# Nanobody substitutions against a DUF2283 domain-containing protein

The target was a DUF2283 domain-containing protein from Actinomycetota.

Target sequence: MTIADITFDRVSYDADGDVLYLHVGDPTRAVDFDETPEGHGVRLDAEGHVVGLTLVSPKRLLERDGELRVTLPVPSDVPAEHLAPALV

Starting nanobody, numbered sequentially along the chain: QVQLVESGGGLVQAGGSLRLSCAASRSTEEIILVGWYRQAPGKQRELVADILEDDMEFYADSVKGRFTIARDNAKNTAYLQMNSLKPEDTAVYYCNAFIEEGKPRFLWGQGTQVTVSS

Predicted starting complex, target first:
């Protein structure tokens, strides 16, 4: 399953709670947990890459909205090659 | 309205045990434990134990074999049993859980201090 250009290789749906669990790669690499603006859960590795996603009420949201939106965190840095030219 | 409340922290001698609890402030709300985290002074928050999905439990290497997650569904309470405590376990411990009632959302507790003296 691919979401936001991430291909999750493990998918599990809990129908009783309406919760969808998705993982990519080794789930034991998760070292942090965050919440998306939409209220979904994101597991992150030490570099800030997504290794897991927990979609809250995906069936309910699809029935209500016809779509499900997920905003994933992106690591942000200012590379030295972008700053160094401006410092001369 | 709904809050997560950690309890059971305190001061303990090395080699001792503590049991941390995590529960919703209103007992009628079902919580689904996501995991336990800790943060020592001057360090980043680190994962202690996680429930990756359903009953698949993961423990950080530093606590594996010493710490155990447990749950009492009748009390809607999650626990972290901590045995053979070491001074390195000194930190503020946080639970993270999902609550379905009302607007479903993930919540963090306020934290409970665990101090292990040598």
């Amino acid at each position: 399953m691919t979401i936001a250009d991430i291909t999750f290789d493990r998918v599990s749906y809990d129908a009783d709670g309406d919760v969808l669990y998705l993982h990519v790669g080794d789930p034991t690499r998760a070292v942090d947990f965050d919440e998306t603006p939409e209220g979904h859960g994101v597991r992150l590795d030490a570099e800030g890459h997504v290794v897991g996603l927990t979609l809250v009420s995906p069936k309910r949201l699809l029935e209500r909205d016809g779509e499900l939106r997920v905003t994933l965190p992106v690591p942000s840095d200012v590379p030295a090659e972008h700053l160094a030219p401006a410092l001369v | 309205q709904v809050q997560l409340v950690e309890s059971g922290g305190g001061l303990v001698q090395a080699g001792g045990s503590l049991r941390l609890s995590c529960a919703a402030s209103r007992s009628t709300e079902e919580i689904i434990l996501v995991g336990w985290y800790r943060q020592a002074p001057g360090k980043q928050r680190e994962l202690v134990a996680d429930i990756l999905e359903d009953d698949m439990e993961f423990y950080a290497d530093s606590v594996k074999g010493r710490f155990t997650i447990a749950r009492d569904n009748a009390k809607n309470t999650a626990y972290l049993q901590m045995n053979s405590l070491k001074p390195e376990d000194t930190a503020v411990y946080y639970c993270n859980a999902f609550i379905e009632e009302g607007k479903p959302r993930f919540l963090w507790g306020q934290g409970t201090q665990v101090t292990v003296s040598s």

All structures and binding effects described here were predicted by computation, and none was measured.

## Design 1: F58Y

F58Y, in the binder's CDR2 loop, left predicted affinity about the same. The phenylalanine had rested against target T28; tyrosine kept that contact, reached target P27 and hydrogen-bonded to target R10. However, binder E53 and M56 lost their packing against target Y21 and R10, respectively, which may have offset the gains. F58 was kept.

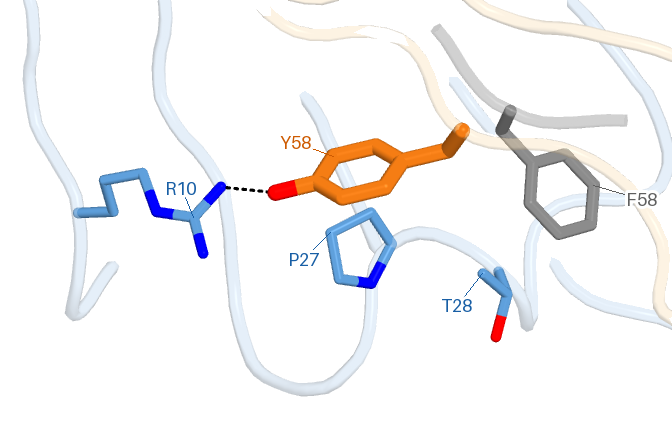
F58Y near target R10, P27 and T28, with the old side chain in gray, the new one in orange and target residues in blue. In every panel, a dashed line is a polar contact in that particular model; a bond that most other predictions lack is treated as absent in the text.

## Design 2: F98S

The CDR3 substitution F98S gave a poorer predicted binder than the starting design. Phenylalanine had covered target V19 and V56, whereas the serine variant could not be placed reliably. A small, polar side chain was probably an inadequate partner for these hydrophobic valines, and F98 stayed.

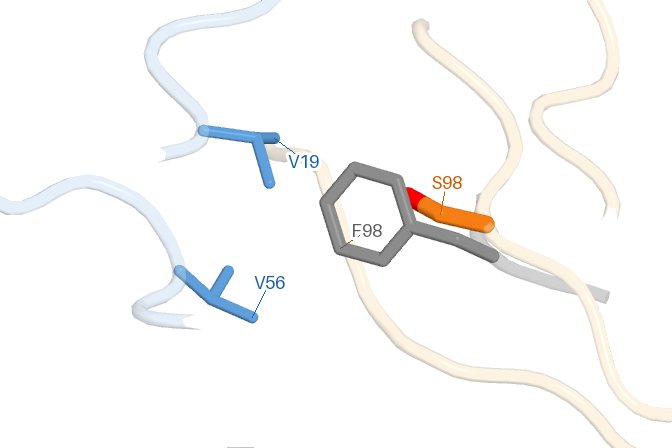
F98S with target V19 and V56.

## Design 3: L52Y and D54E

Together, L52Y and D54E in CDR2 were expected to make little difference to affinity. Binder L52 had lain against target H23 and P27, while D54 only grazed target S12. The variant's pose was uncertain, so the roles of the aromatic ring and longer acid remained unknown. Neither was carried forward.

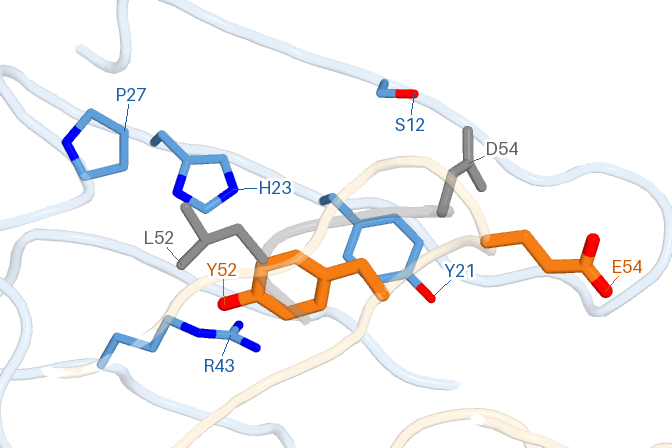
L52Y and D54E laid onto the earlier pose, with target S12, Y21, H23, P27 and R43.

## Design 4: E53S and M56K

Combining E53S and M56K in CDR2 was expected to reduce affinity, and both were dropped. Binder E53 had formed a salt bridge with target R10 and touched target Y21; binder M56 also leaned on R10. Removing an acid and adding a positive charge near that arginine could have been unfavorable, but no dependable pose emerged, and neither substitution could be blamed alone.

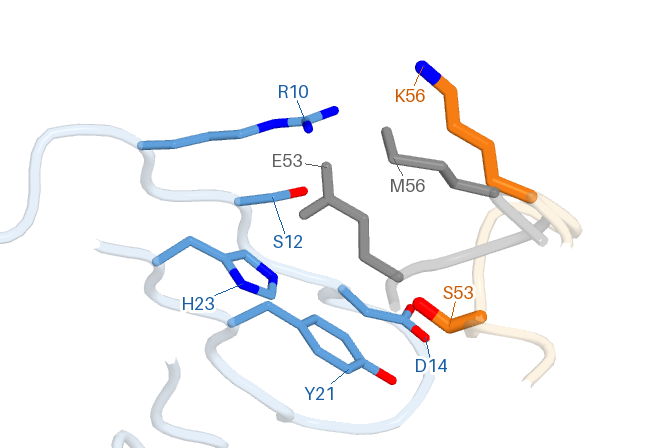
E53S and M56K laid onto the earlier pose, with target R10, S12, D14, Y21 and H23.

## Design 5: R105H

With R105H in CDR3, the nanobody was a poorer predicted binder. The arginine had made no persistent contact with the target, and the variant's placement was unresolved, so contacts did not explain the result. The starting sequence remained the best design so far.

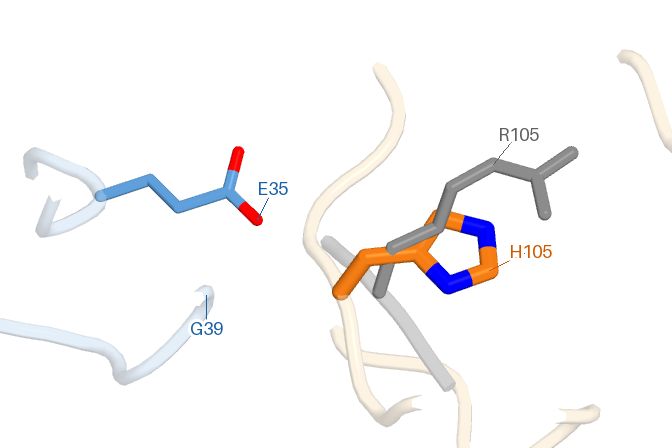
R105H laid onto the earlier pose, with target E35 and G39.

## Design 6: L52V

Shortening a CDR2 side chain through L52V had no clear effect on predicted affinity. Valine still met target P27 but no longer reached target H23, and binder E53 and M56 stopped packing against target Y21 and R10. These contacts apparently contributed little in this background. The substitution was not retained.

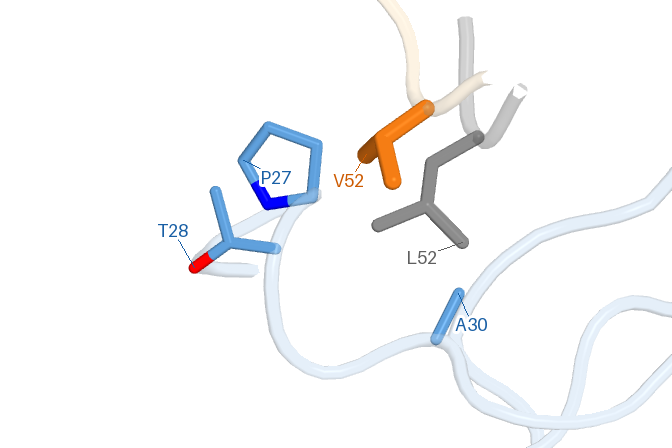
L52V with target P27, T28 and A30, the old binder laid onto the new pose.

## Design 7: L52E

L52E, at the same CDR2 position, produced a better predicted binder. Where leucine had only nestled against target H23 and P27, glutamate hydrogen-bonded to H23 and lay along target Y21. A carboxylate can accept a hydrogen bond from histidine, unlike the leucine or valine side chain, which may explain the advantage.

The pose also shifted. Binder I32 gained packing against target V19 and Y21 and a backbone hydrogen bond to Y21, while binder E53, M56 and F58 lost their respective packing against target Y21, R10 and T28. This became the best design so far.

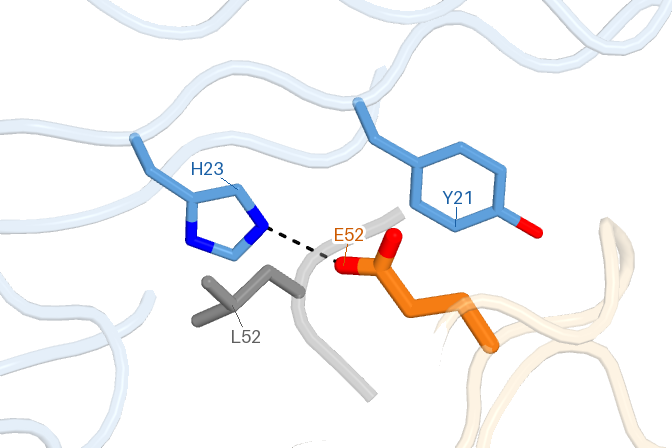
L52E with target Y21 and H23, the old binder laid onto the new pose.

## Design 8: F98H

Added to the L52E design, F98H in CDR3 left expected affinity essentially unchanged. In the shifted pose, phenylalanine had contacted target G41, T54 and V56; histidine retained only V56, and binder I32 lost its new contacts. In exchange, binder Y37 hydrogen-bonded to target R43, binder L47 paired backbones with target A30, and binder F106 met target H40. These gains and the retention of a flat ring may explain why histidine was tolerated where serine had not been. F98 was kept.

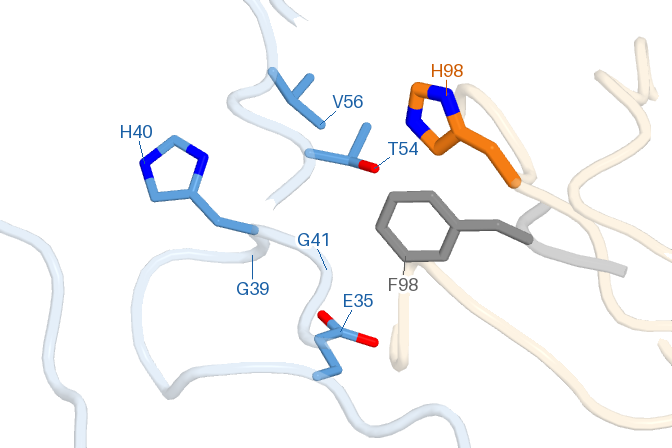
F98H with target E35, G39, H40, G41, T54 and V56.

## Design 9: E53S

On its own, E53S in CDR2 was expected to enhance affinity greatly over the L52E design. Binder E53 had come to sit close to target D14, another negative charge. Serine replaced that likely repulsion with hydrogen bonds to target D14 and Y21 and preserved the backbone hydrogen bond to Y21. This apparently outweighed some lost packing at binder I32, D54 and P104.

The same substitution had been part of an unfavorable pair in design 4, but there it came with M56K and preceded the pose shift, when glutamate still had target R10 as a partner. E53S now joined L52E in the best design so far.

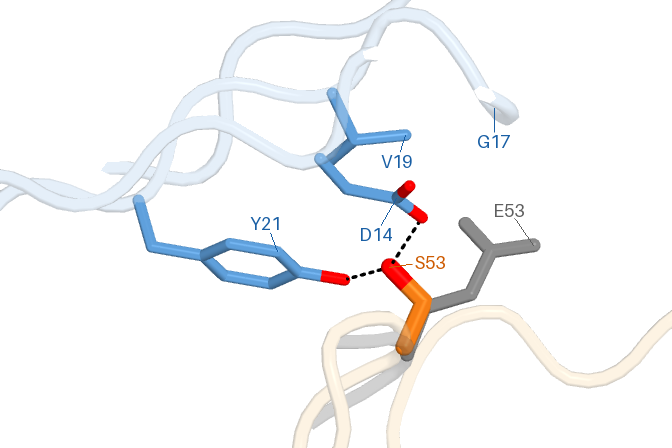
E53S with target D14, G17, V19 and Y21.

## Design 10: P104N

P104N in CDR3 made a far poorer predicted binder and was discarded. Proline had sat against target V56, whereas asparagine merely brushed target E35. Binder L33 also lost contact with target T54, and binder K103 with target P37 and G39. Proline probably supplied both a nonpolar surface and a backbone constraint that positioned the loop.

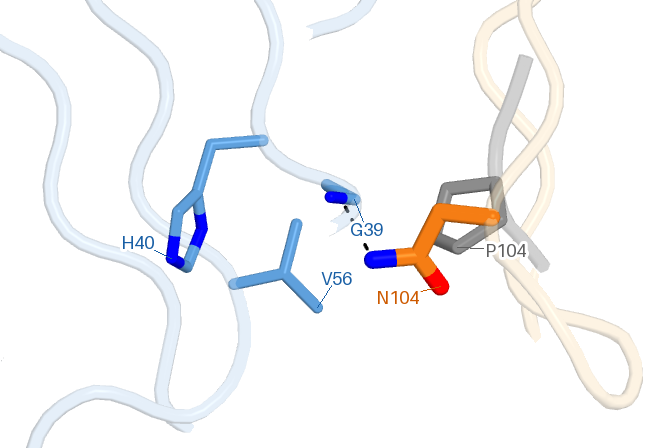
P104N with target G39, H40 and V56.

## Design 11: I32H and F58Y

Pairing I32H in CDR1 with F58Y in CDR2 was expected to reduce affinity. Binder I32 had touched target V19 and made a backbone hydrogen bond to target Y21, but histidine held no lasting contact. Tyrosine met target P27 just as phenylalanine had. Despite gains elsewhere, binder S53 lost its hydrogen bond to target D14 and its backbone bond to Y21. The contacts cast more suspicion on I32H, although it was never tested alone. Neither substitution was kept.

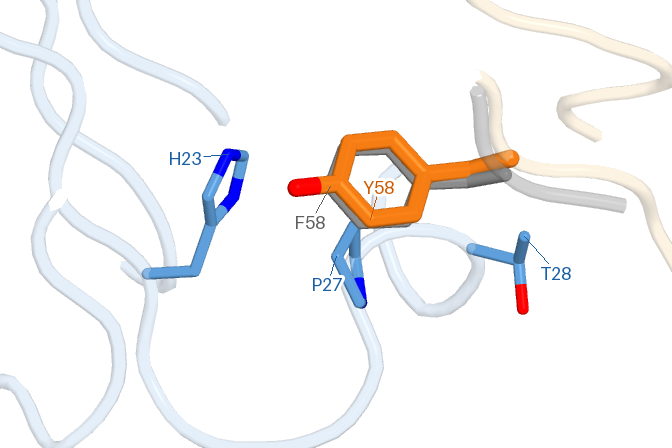
F58Y with target H23, P27 and T28.

## Design 12: F106N

The CDR3 substitution F106N yielded a better predicted binder. Phenylalanine had spread across target F33, E35 and G41. Asparagine covered less surface, but kept the F33 contact and the backbone hydrogen bond to E35 while adding a hydrogen bond to the backbone of F33. An amide may suit the exposed backbone of this target strand better than a nonpolar ring does.

Other contacts rearranged too: binder I32 gained packing against target Y21 and V56, and binder L33 replaced Y37 against target F33. F106N was carried forward with L52E and E53S.

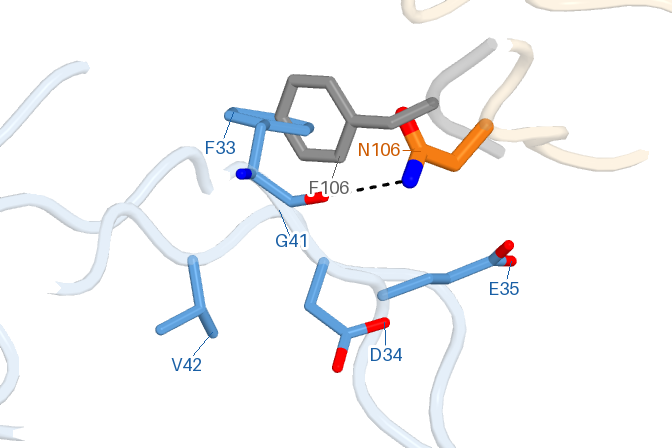
F106N with target F33, D34, E35, G41 and V42.

## Design 13: K103R

K103R in CDR3 gave neither a better nor a poorer predicted binder. In this background, neither lysine nor arginine engaged the target consistently, and the exchange preserved the positive charge. The best design so far kept K103.

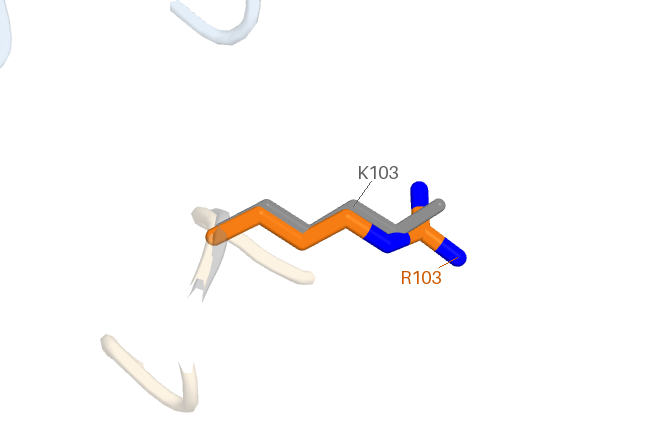
K103R, with no target residue close enough to be drawn.

## Design 14: I32F and D54Q

I32F in CDR1 and D54Q in CDR2 were jointly expected to enhance affinity. Phenylalanine kept isoleucine's contacts with target V19 and V56 and its backbone hydrogen bond to target Y21, though not the packing against Y21. Glutamine gave up aspartate's hydrogen bond to target S12 but stayed against target D14.

A larger hydrophobic group on the valines and a neutral group beside D14 were both plausible benefits, and their effects could not be separated. Binder S53 also gained packing against target D14 and Y21, although binder E30 approached the like-charged D14 and binder N106 lost its backbone bond to target E35. Both substitutions were retained.

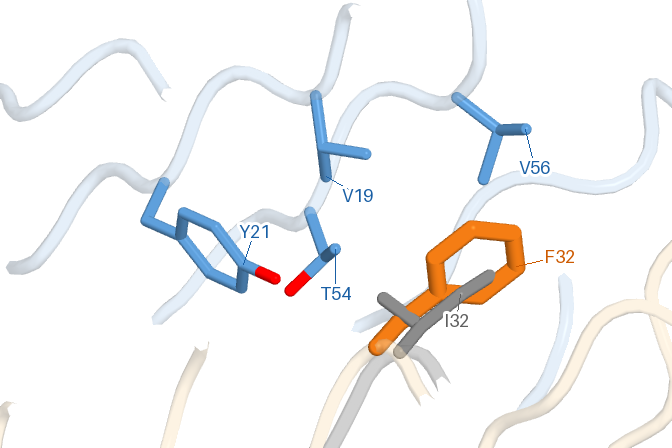
I32F with target V19, Y21, T54 and V56.

## Design 15: D50Y

With D50Y in CDR2, the design became a far poorer predicted binder. Aspartate had formed a salt bridge with target R43; tyrosine instead pressed against target H23, P27 and R43. Binder Q44 lost contact with target V31, and binder L47 with target A30. The new packing and gains at binder Y37 and N106 apparently could not replace the charge pair and these framework contacts. D50 stayed.

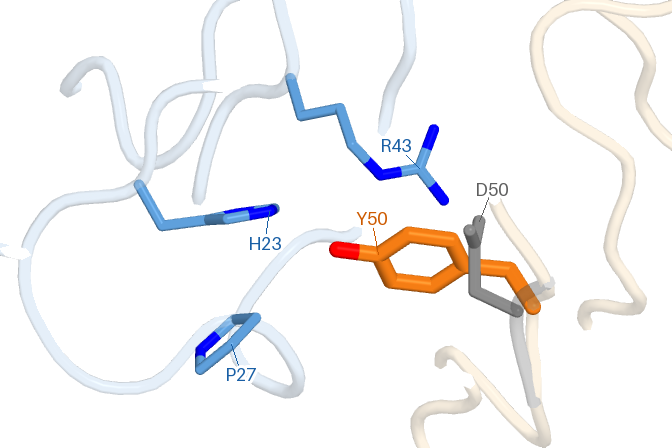
D50Y with target H23, P27 and R43.

## Design 16: F98R

F98R in CDR3 was expected to reduce affinity sharply and was rejected. By this stage, the phenylalanine was seated among target F33, E35, H40, G41, T54 and V56. The arginine variant had no trustworthy pose, but a flexible, charged side chain was probably ill suited to this largely nonpolar seat, even with E35 nearby.

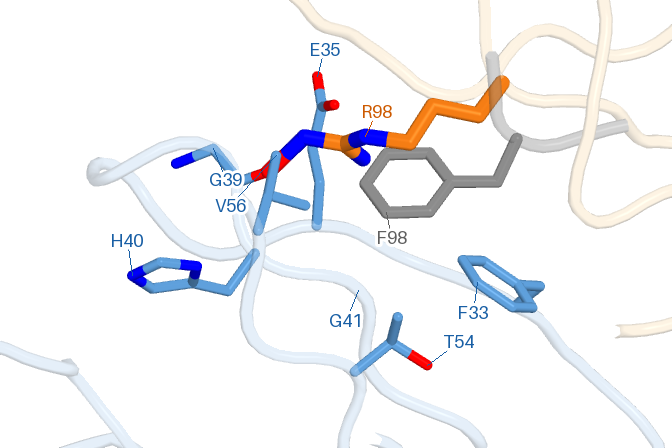
F98R with target F33, E35, G39, H40, G41, T54 and V56.

## The design carrying I32F, L52E, E53S, D54Q and F106N

Design 14 was the best overall. It was a far better predicted binder than the starting nanobody, and its interface was modelled with confidence.

Final sequence: QVQLVESGGGLVQAGGSLRLSCAASRSTEEIFLVGWYRQAPGKQRELVADIESQDMEFYADSVKGRFTIARDNAKNTAYLQMNSLKPEDTAVYYCNAFIEEGKPRNLWGQGTQVTVSS

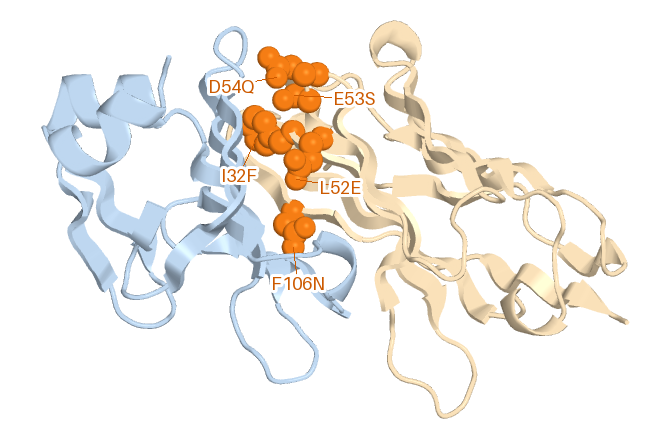
The whole final complex, with the target in pale blue, the binder in pale orange and side chains that differ from the start as orange spheres.

## What this target wanted from a binder

The predictions favored hydrophobic cover for the strand surface around target V19, F33, T54 and V56. Binder F98 supplied an aromatic ring at its center, supported by P104 and a nonpolar residue at position 32. Beside the backbone of target F33, a hydrogen-bonding asparagine was preferred to phenylalanine at binder position 106.

In CDR2, the predictions favored matching the local charge. Acidic D50 and E52 formed salt bridges with target R43 in the final model, and E52 also hydrogen-bonded to target H23. Near target D14, neutral polar groups were favored: serine at binder position 53 and, tested only alongside I32F, glutamine at 54. Framework residues Y37, Q44, R45 and L47 held the target stretch from A30 to D32, with a salt bridge from R45 to D32, but were never varied.

The predictions argued against serine or arginine at binder position 98, asparagine in place of P104, and trading the D50 salt bridge for aromatic bulk. Histidine was also disfavored at binder position 105, for unclear reasons, and at 32 when paired with F58Y. Once the pose had shifted, an acid at binder position 53, facing target D14, was best avoided.